# Fitting a nanobody to a charged face of chorismate mutase

This site on bacterial chorismate mutase poses a problem of mixed chemistry. Acidic and basic side chains lie close together, with hydrophobic ones among them, so a binder must cover nonpolar surface without stranding nearby charges. Every structure and binding outcome here is computed, not measured.

Target sequence: MKAVRGATVSTGNTENEILDATKELLEKILEVNNIESTKIVSVIFTSTSDVTACFPGKAVREMGFTDISVIDTLAPYIKDDIPLCIRLLLYVNTDTKLNHLYLREAKKLRPDR

Starting nanobody: EVQLVESGGGLVQAGGSLGLSCSASGLTDSSYSMGWYRQAPGKQREFVARIWRDGDLFYADTVKGRFTISRDNAKNTVYLQMNSLKPEDTAVYYCSSFDPKGQFYWGQGTLVTVSS

Predicted structure:
């Protein structure tokens, strides 16, 4: 079992904006890594405190992934953190190399490591 | 039916350049993304690059700065420009598309051989 990281930002704090951003992140991670939904064990979301209009994890159910364990968590407050940031950790039943994805303004989170 | 046809593979010396193209037919949805993967002998197929219709793109770390993916939406064609080629880039390169139903489509592959 391996894990892959991802992050994006929402364009605003509305349900539609949060779900659109989260769905885009999940879809692109699955596409890049060639992941079948049956191989996903769990997804942990962590979001900045300004993400309040809905749980990003709702996107998983809307994409039809009803058998995957999902939890939404709050990111720690960091003074200069990226606003409206949605991060995820995806656990996949695979032995292949996984590519981490950082979208939109979250591309700034691509430090070495 | 989606069909993907790669072209442009061949033999090239290390440090050289090569351009690949992939022509897609049967695409029924404008939301398709297209990408390149490669498989060296005895290794698993690995991601190289992907481009989405909105122009967003992503590269594997091993090719970033050397390879450029682009697409021509009018021709439903995706390109991979490979510069500063290394012997480690020797592989069969596969074109791929992803449809909204979650299905991956693959081309037959084109061989790229980089000699030292």
């Amino acid at each position: 079992m391996k894990a892959v990281r991802g992050a994006t930002v929402s364009t605003g704090n509305t349900e539609n904006e949060i779900l659109d951003a989260t769905k885009e992140l999940l879809e692109k991670i699955l596409e890049v890594n060639n992941i079948e939904s049956t191989k996903i064990v769990s997804v942990i979301f962590t979001s900045t405190s300004d993400v309040t209009a809905c749980f990003p994890g709702k996107a998983v159910r809307e994409m039809g992934f009803t058998d995957i364990s999902v939890i939404d968590t709050l990111a720690p407050y960091i003074k200069d953190d990226i606003p409206l940031c949605i991060r995820l950790l995806l656990y996949v039943n695979t032995d292949t190399k996984l590519n981490h994805l950082y979208l939109r303004e979250a591309k700034k989170l691509r430090p070495d490591r | 039916e989606v069909q993907l046809v790669e072209s442009g593979g061949g033999l090239v010396q290390a440090g050289g350049s090569l351009g690949l193209s992939c022509s897609a037919s049967g695409l029924t949805d404008s939301s398709y993304s297209m990408g390149w993967y490669r498989q060296a002998p005895g290794k698993q197929r690995e991601f190289v690059a992907r481009i989405w219709r909105d122009g967003d793109l992503f590269y594997a770390d091993t090719v970033k700065g050397r390879f450029t993916i682009s697409r021509d939406n009018a021709k439903n064609t995706v390109y991979l420009q490979m510069n500063s080629l290394k012997p480690e880039d020797t592989a069969v390169y596969y074109c791929s598309s992803f449809d909204p139903k979650g299905q991956f489509y693959w081309g037959q592959g084109t061989l790229v051989t980089v000699s030292s």

Residues are numbered sequentially along each chain, without an antibody numbering scheme. The binder starts across a target helix bearing E24, K28, E31 and V32, and also touches the target's N34, N99 and L101. Each mutant is made from the running best and compared with it. Edits always refer to the binder.

## S33N + D54Y

Is S33N + D54Y beneficial, detrimental, or neutral? Strongly detrimental, the prediction says.

In CDR1, S33 hydrogen-bonds to the target's E31, while D54 in CDR2 lies near the like-charged target residue E24. Tyrosine removes that repulsion, but both replacements add bulk. The mutant has no reliable pose to show which edit hurts.

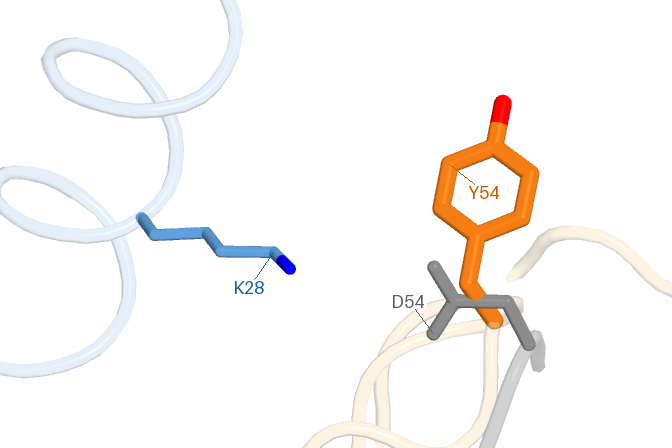
D54Y laid onto the earlier pose near target K28, with the old side chain gray, the new one orange and target residues blue. These views use one predicted model apiece and draw its polar contacts as dashes; the text counts only contacts that most of the models share.

## F58K + F104H

Is F58K + F104H an upgrade? No, a large predicted downgrade.

F58 in CDR2 covers the target's V32 and L101, and F104 in CDR3 rests against its E31 and N34. No convincing pose emerges for the mutant. A charge on the hydrophobic pair seems costly, though histidine may share the blame.

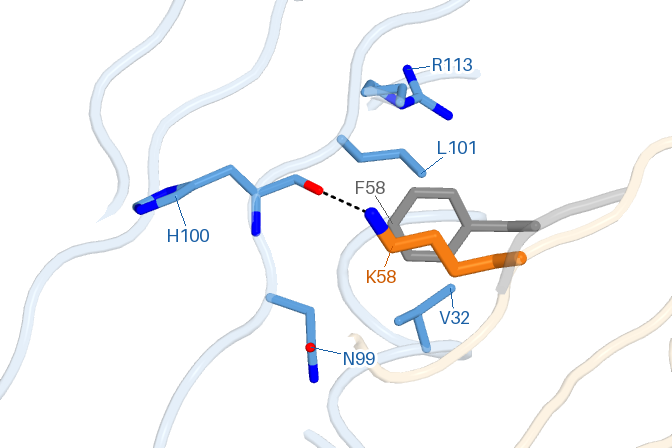
F58K with target V32, N99, H100, L101 and R113.

## R50H + W52D

Does R50H + W52D sacrifice binding strength? Yes, a great deal of predicted strength.

Both residues sit in CDR2. R50 lies against the target's E31, and W52 spans its K28, E31 and V32 while hydrogen-bonding to E31. The mutant cannot be placed with confidence, plausibly because it loses a broad ring and brings an acid toward a glutamate.

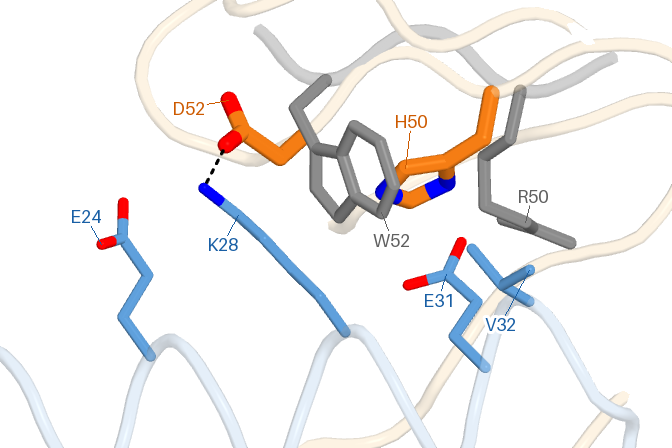
R50H + W52D with target E24, K28, E31 and V32.

## S33T + F104Y

Is S33T + F104Y a neutral change? No, it is predicted to be very detrimental.

Both edits look mild: a methyl on the serine that bonds to the target's E31, and a hydroxyl on the ring beside its E31 and N34. Yet the pose becomes uncertain. Space may be tight at either position.

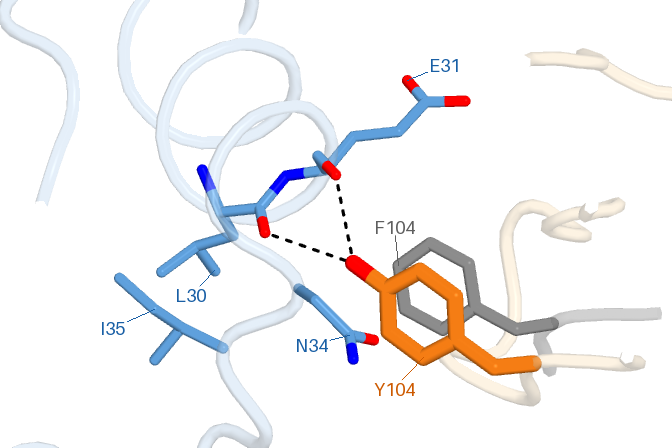
F104Y with target L30, E31, N34 and I35.

## F58M

Does F58M count as beneficial, detrimental, or neutral? About neutral, by prediction.

Methionine covers the target's V32 and L101 just as phenylalanine does, suggesting that this spot needs a fitting hydrophobe but not necessarily a ring. The running best keeps F58.

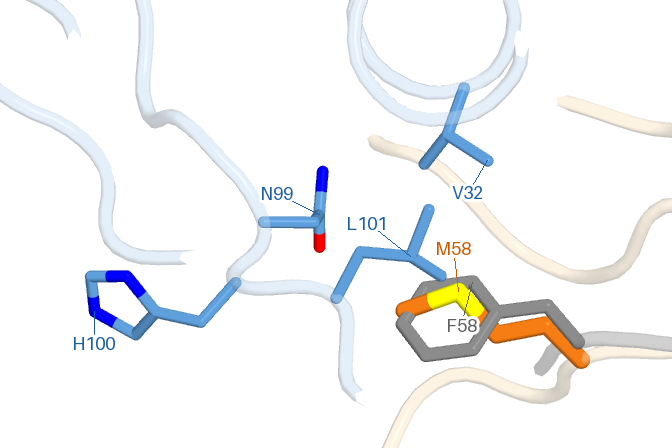
F58M with target V32, N99, H100 and L101.

## R50G + F98K

Is R50G + F98K an upgrade? No, the computed result is a steep downgrade.

R50 and the CDR3 residue F98 both press against the target's E31. Lysine could in principle pair with that acid, but the edits strip away two packing surfaces, and the mutant finds no dependable pose.

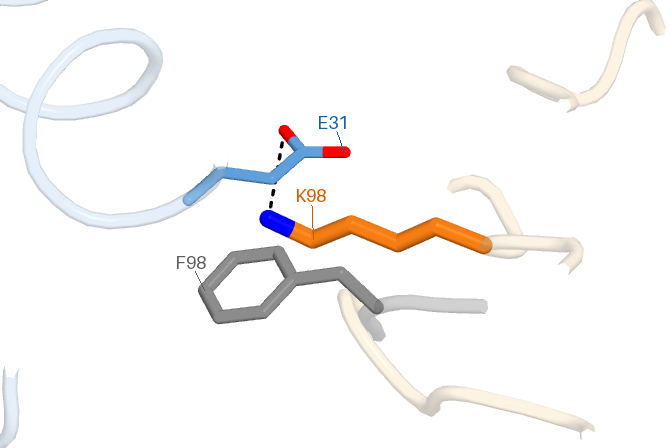
F98K beside target E31.

## S33R + W52G

Does S33R + W52G cost binding strength? Yes, predicted strength falls sharply.

The edits replace two hydrogen-bond donors to the target's E31, and glycine leaves nothing to cover its K28 and V32. With no trustworthy pose, one can only infer that arginine fails to compensate or itself crowds the helix.

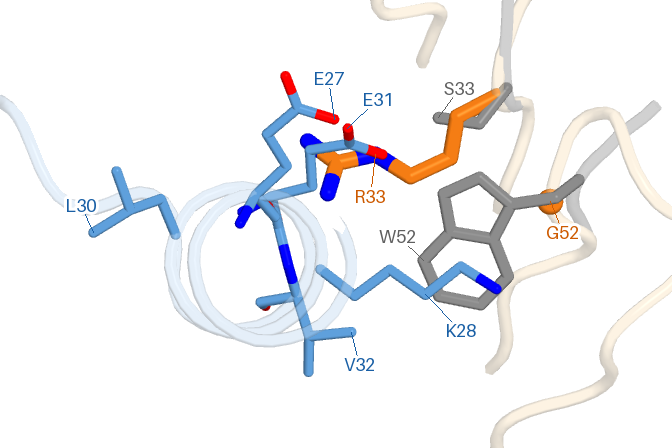
S33R + W52G laid onto the earlier pose, with target E27, K28, L30, E31 and V32.

## D54G + F58K

Is D54G + F58K neutral for binding? No, it is modelled as highly detrimental.

Glycine removes the acid near the target's E24, while lysine again replaces the ring over its V32 and L101. The pose is unresolved. Two poor mutants now share F58K, which casts suspicion on it without isolating it.

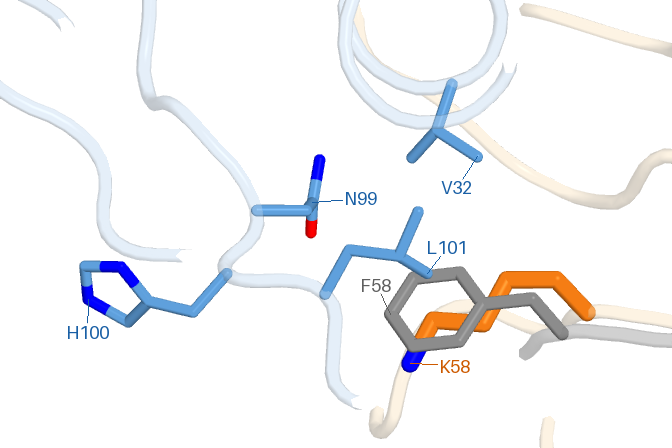
F58K with target V32, N99, H100 and L101.

## G102R + F104S

Which describes G102R + F104S: beneficial, detrimental, or neutral? Beneficial, according to the prediction.

In CDR3, S104 trades phenylalanine's packing against the target's E31 and N34 for a hydrogen bond to N34. A small hydroxyl may suit this polar spot better than a ring. Binder position 102 has no persistent contact before or after, but neither edit is tested alone. Both enter the running best.

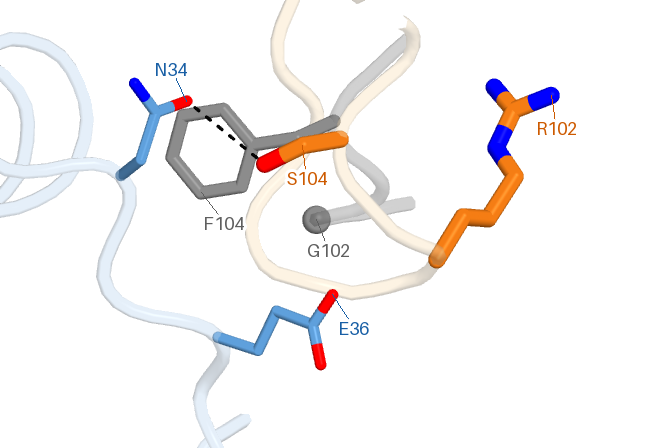
G102R + F104S near target N34 and E36, with the old binder laid onto the new pose.

## D54E

Is D54E an upgrade? No, more of a sidegrade in the model.

In the running best, D54 forms a salt bridge with the target's K28. Glutamate keeps that bridge and also comes close to the target's acidic E24, so the extra reach appears to buy nothing. D54 stays.

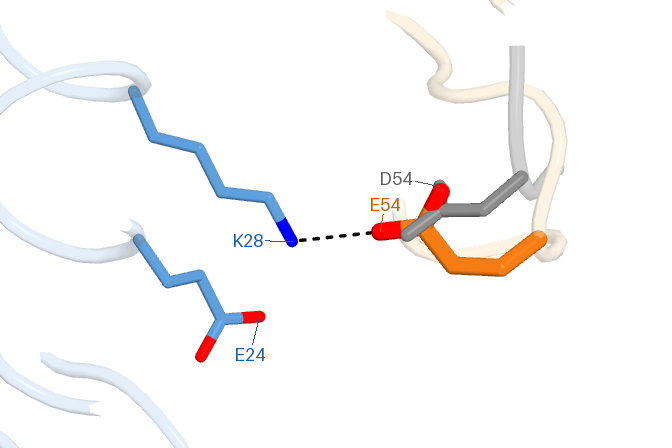
D54E with target E24 and K28.

## F98H

Does F98H sacrifice binding strength? No, predicted strength improves.

Histidine lies against the target's E31 as phenylalanine does, and a polar ring is plausibly a better neighbor for a carboxylate. Elsewhere, the binder's K64 is no longer close to the like-charged target residue R110. H98 joins the running best.

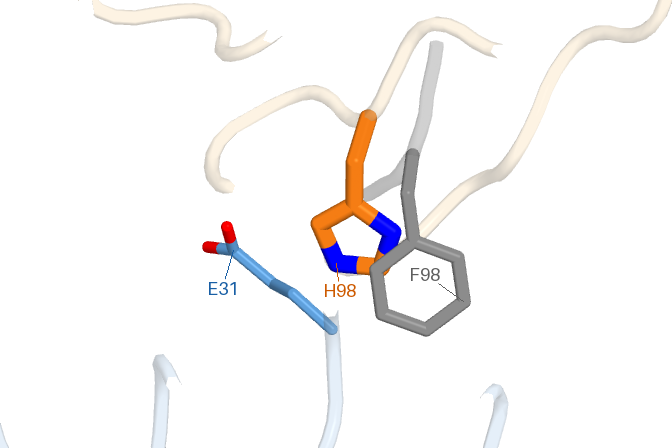
F98H beside target E31, with the old binder laid onto the new pose.

## F58W + R102F

Is F58W + R102F a neutral change? No, it is computed to be severely detrimental.

Tryptophan keeps the target's L101 and reaches its Y102 and K107, but leaves its V32. The binder's R102, which in the running best now hydrogen-bonds to the target's M63 backbone and rests on its F65, becomes a phenylalanine with no lasting contact. Either loss could explain the drop.

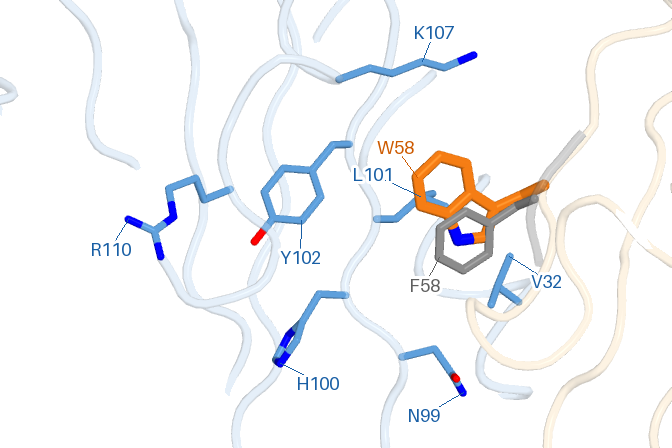
F58W with target V32, N99, H100, L101, Y102, K107 and R110.

## S33I + D56S

Is S33I + D56S beneficial, detrimental, or neutral? Heavily detrimental, as predicted by the model.

Isoleucine cannot keep serine's hydrogen bond to the target's E31. In CDR2, D56 bridges to the target's K28 and K107, though it also lies near its E24, and serine gives up that charge. No credible pose remains, perhaps because two polar anchors go at once.

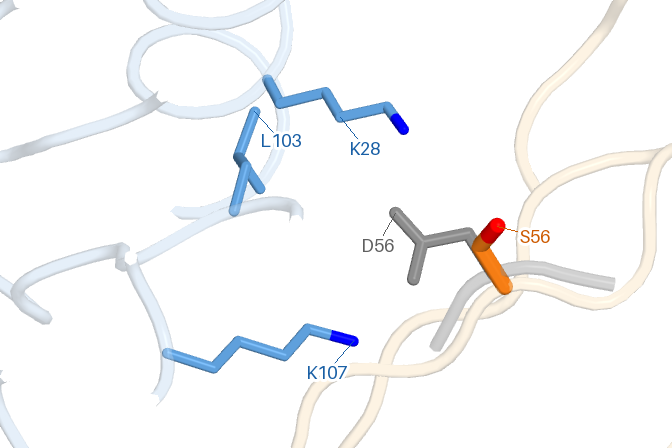
D56S laid onto the earlier pose, with target K28, L103 and K107.

## Y32N + W52F

Is Y32N + W52F an upgrade? Yes, a predicted upgrade.

Binder position 32, in CDR1, makes no steady contact either way. F52 gives up tryptophan's hydrogen bond to the target's E31 but lies against its K28, E31 and V32. Salt bridges appear from the binder's D54 to target K28 and from its R102 to target E27. The smaller ring may let the loops settle, although Y32N could contribute indirectly. Both edits enter the running best.

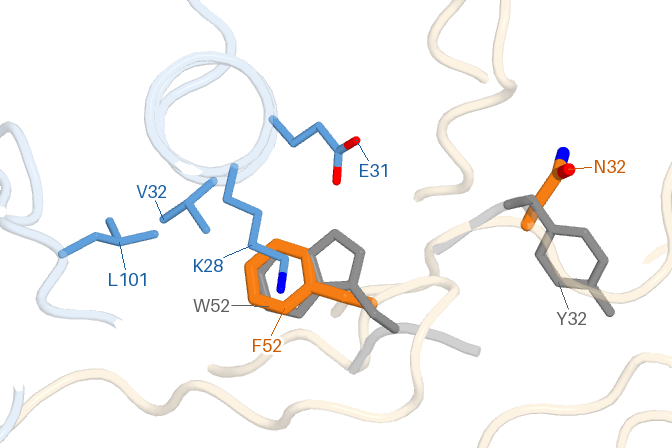
Y32N + W52F with target K28, E31, V32 and L101.

## F58Q

Does F58Q give up binding strength? Yes, the predicted loss is large.

Glutamine only grazes the target's V32 and leaves its L101. The pose shifts, and the binder's framework residue Y37 loses its contact with target N34 and its hydrogen bonds to the backbone of target E31 and V32. New salt bridges, from binder R50 to target E31 and binder R53 to target E27, do not compensate. Since methionine is tolerated here, lost hydrophobic packing is the likely cause.

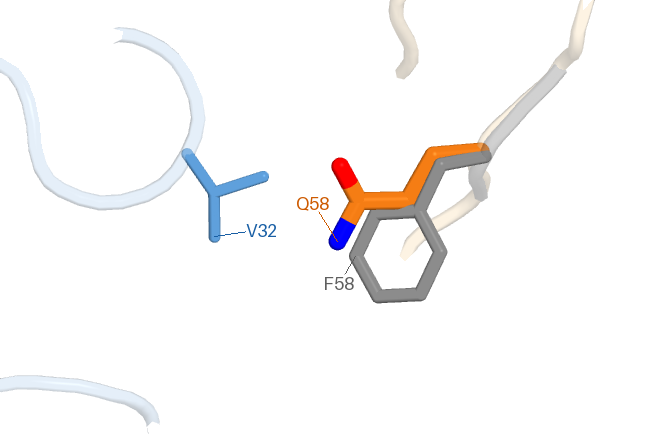
F58Q near target V32, with the old binder laid onto the new pose.

## D56R

Is D56R neutral as far as binding goes? No, it is expected to be very detrimental.

Aspartate pairs with the target's K28. Arginine pairs with its E24 instead, but puts a positive charge beside K28. The binder's R50 gains hydrogen bonds to the target's N34 and E31 backbone, while its Y37 loses the bond to that backbone. K28 seems to be the partner that matters more at this position.

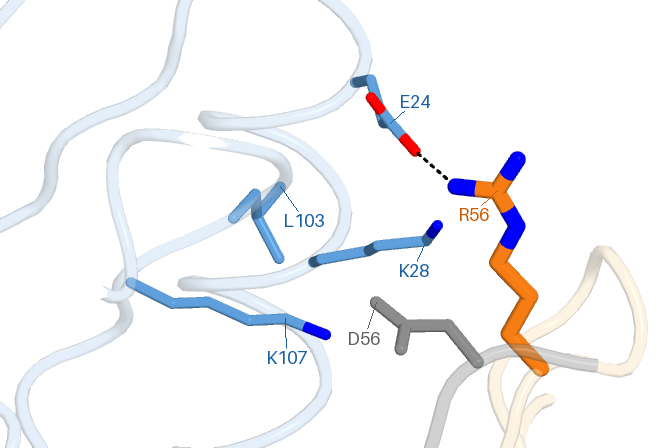
D56R with target E24, K28, L103 and K107.

## Q103K

Does Q103K prove beneficial, detrimental, or neutral? Essentially neutral, in the prediction.

Neither side chain at this CDR3 position makes regular contact with the target, so the added charge presumably has no partner. The running best keeps Q103.

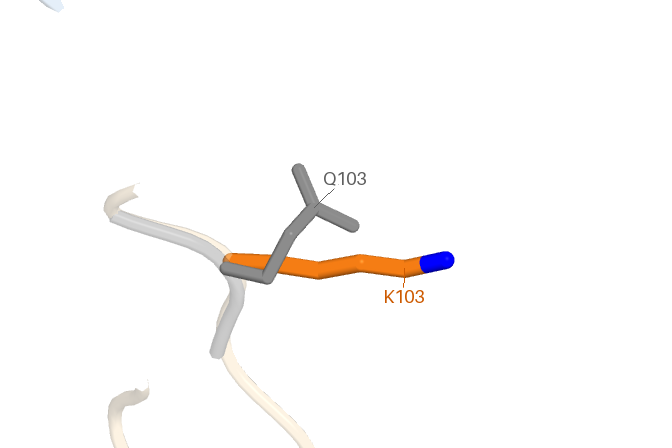
Q103K, with no target residue close enough to be drawn.

## S33T + R102W

Is S33T + R102W an upgrade? No, a major predicted downgrade.

Threonine touches the target's E31 without serine's hydrogen bond. Tryptophan spreads over the target's E27, L30, E31, S37, M63 and F65 and bonds backbone to backbone with S37, but forfeits arginine's bridge to E27 and bond to the M63 backbone. Despite other new contacts, the binder's Y37 again loses its bond to the target's E31 backbone. Broader packing apparently cannot replace these polar links, though the two edits cannot be separated.

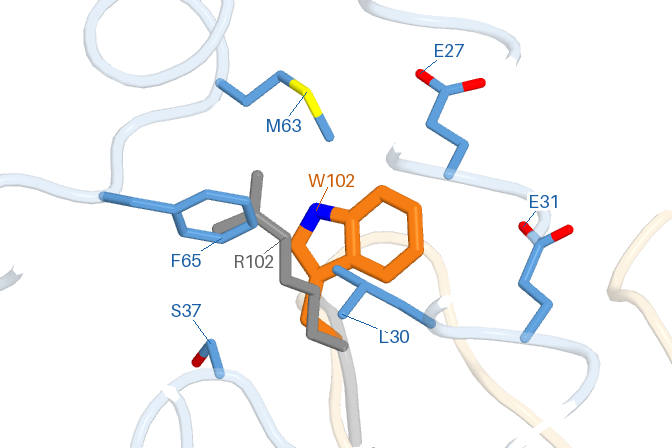
R102W with target E27, L30, E31, S37, M63 and F65, with the old binder laid onto the new pose.

## The resulting design

The best design overall carries Y32N + W52F + F98H + G102R + F104S. It is predicted to bind far better than the start, and its interface is modelled with confidence.

Final sequence: EVQLVESGGGLVQAGGSLGLSCSASGLTDSSNSMGWYRQAPGKQREFVARIFRDGDLFYADTVKGRFTISRDNAKNTVYLQMNSLKPEDTAVYYCSSHDPKRQSYWGQGTLVTVSS

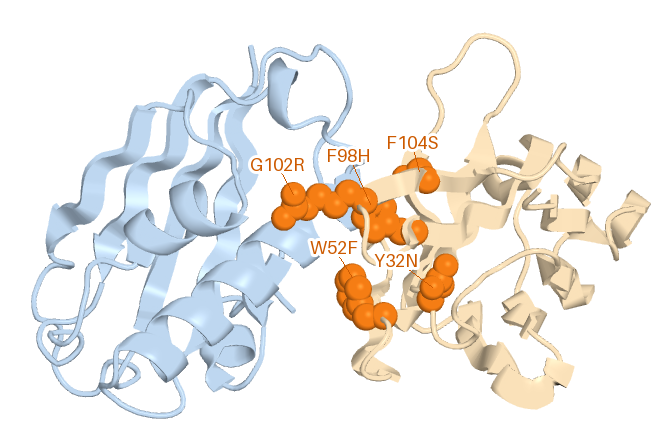
The final complex, with the target pale blue, the binder pale orange and side chains that differ from the start as orange spheres.

## What this target wants

The predictions favor a binder centered on the target's K28, E31 and V32. Binder position 52 does well with phenylalanine across all three, and position 58 needs a hydrophobe, phenylalanine or methionine, covering target V32 and L101. The binder's F47 adds packing on target V32 and N99.

Around target E31, the favored binder residues are S33 as a small hydrogen-bond donor, R50 and H98 for packing, and Y37 bonded to the backbone. Acids at binder positions 54 and 56 meet target K28, while the binder's R102 reaches target E27, M63 and F65. Serine at binder position 104 accompanies a gain, although its bond to target N34 does not persist in the final model.

The predictions argue against a polar residue at binder position 58, a positive charge at 56, and poses that pull Y37 off the target backbone. Larger residues at 33, loss of the ring at 52 and aromatics at 102 also fare poorly, though only ever in paired edits. Extra contacts are not predicted to help when they come at the expense of these anchors.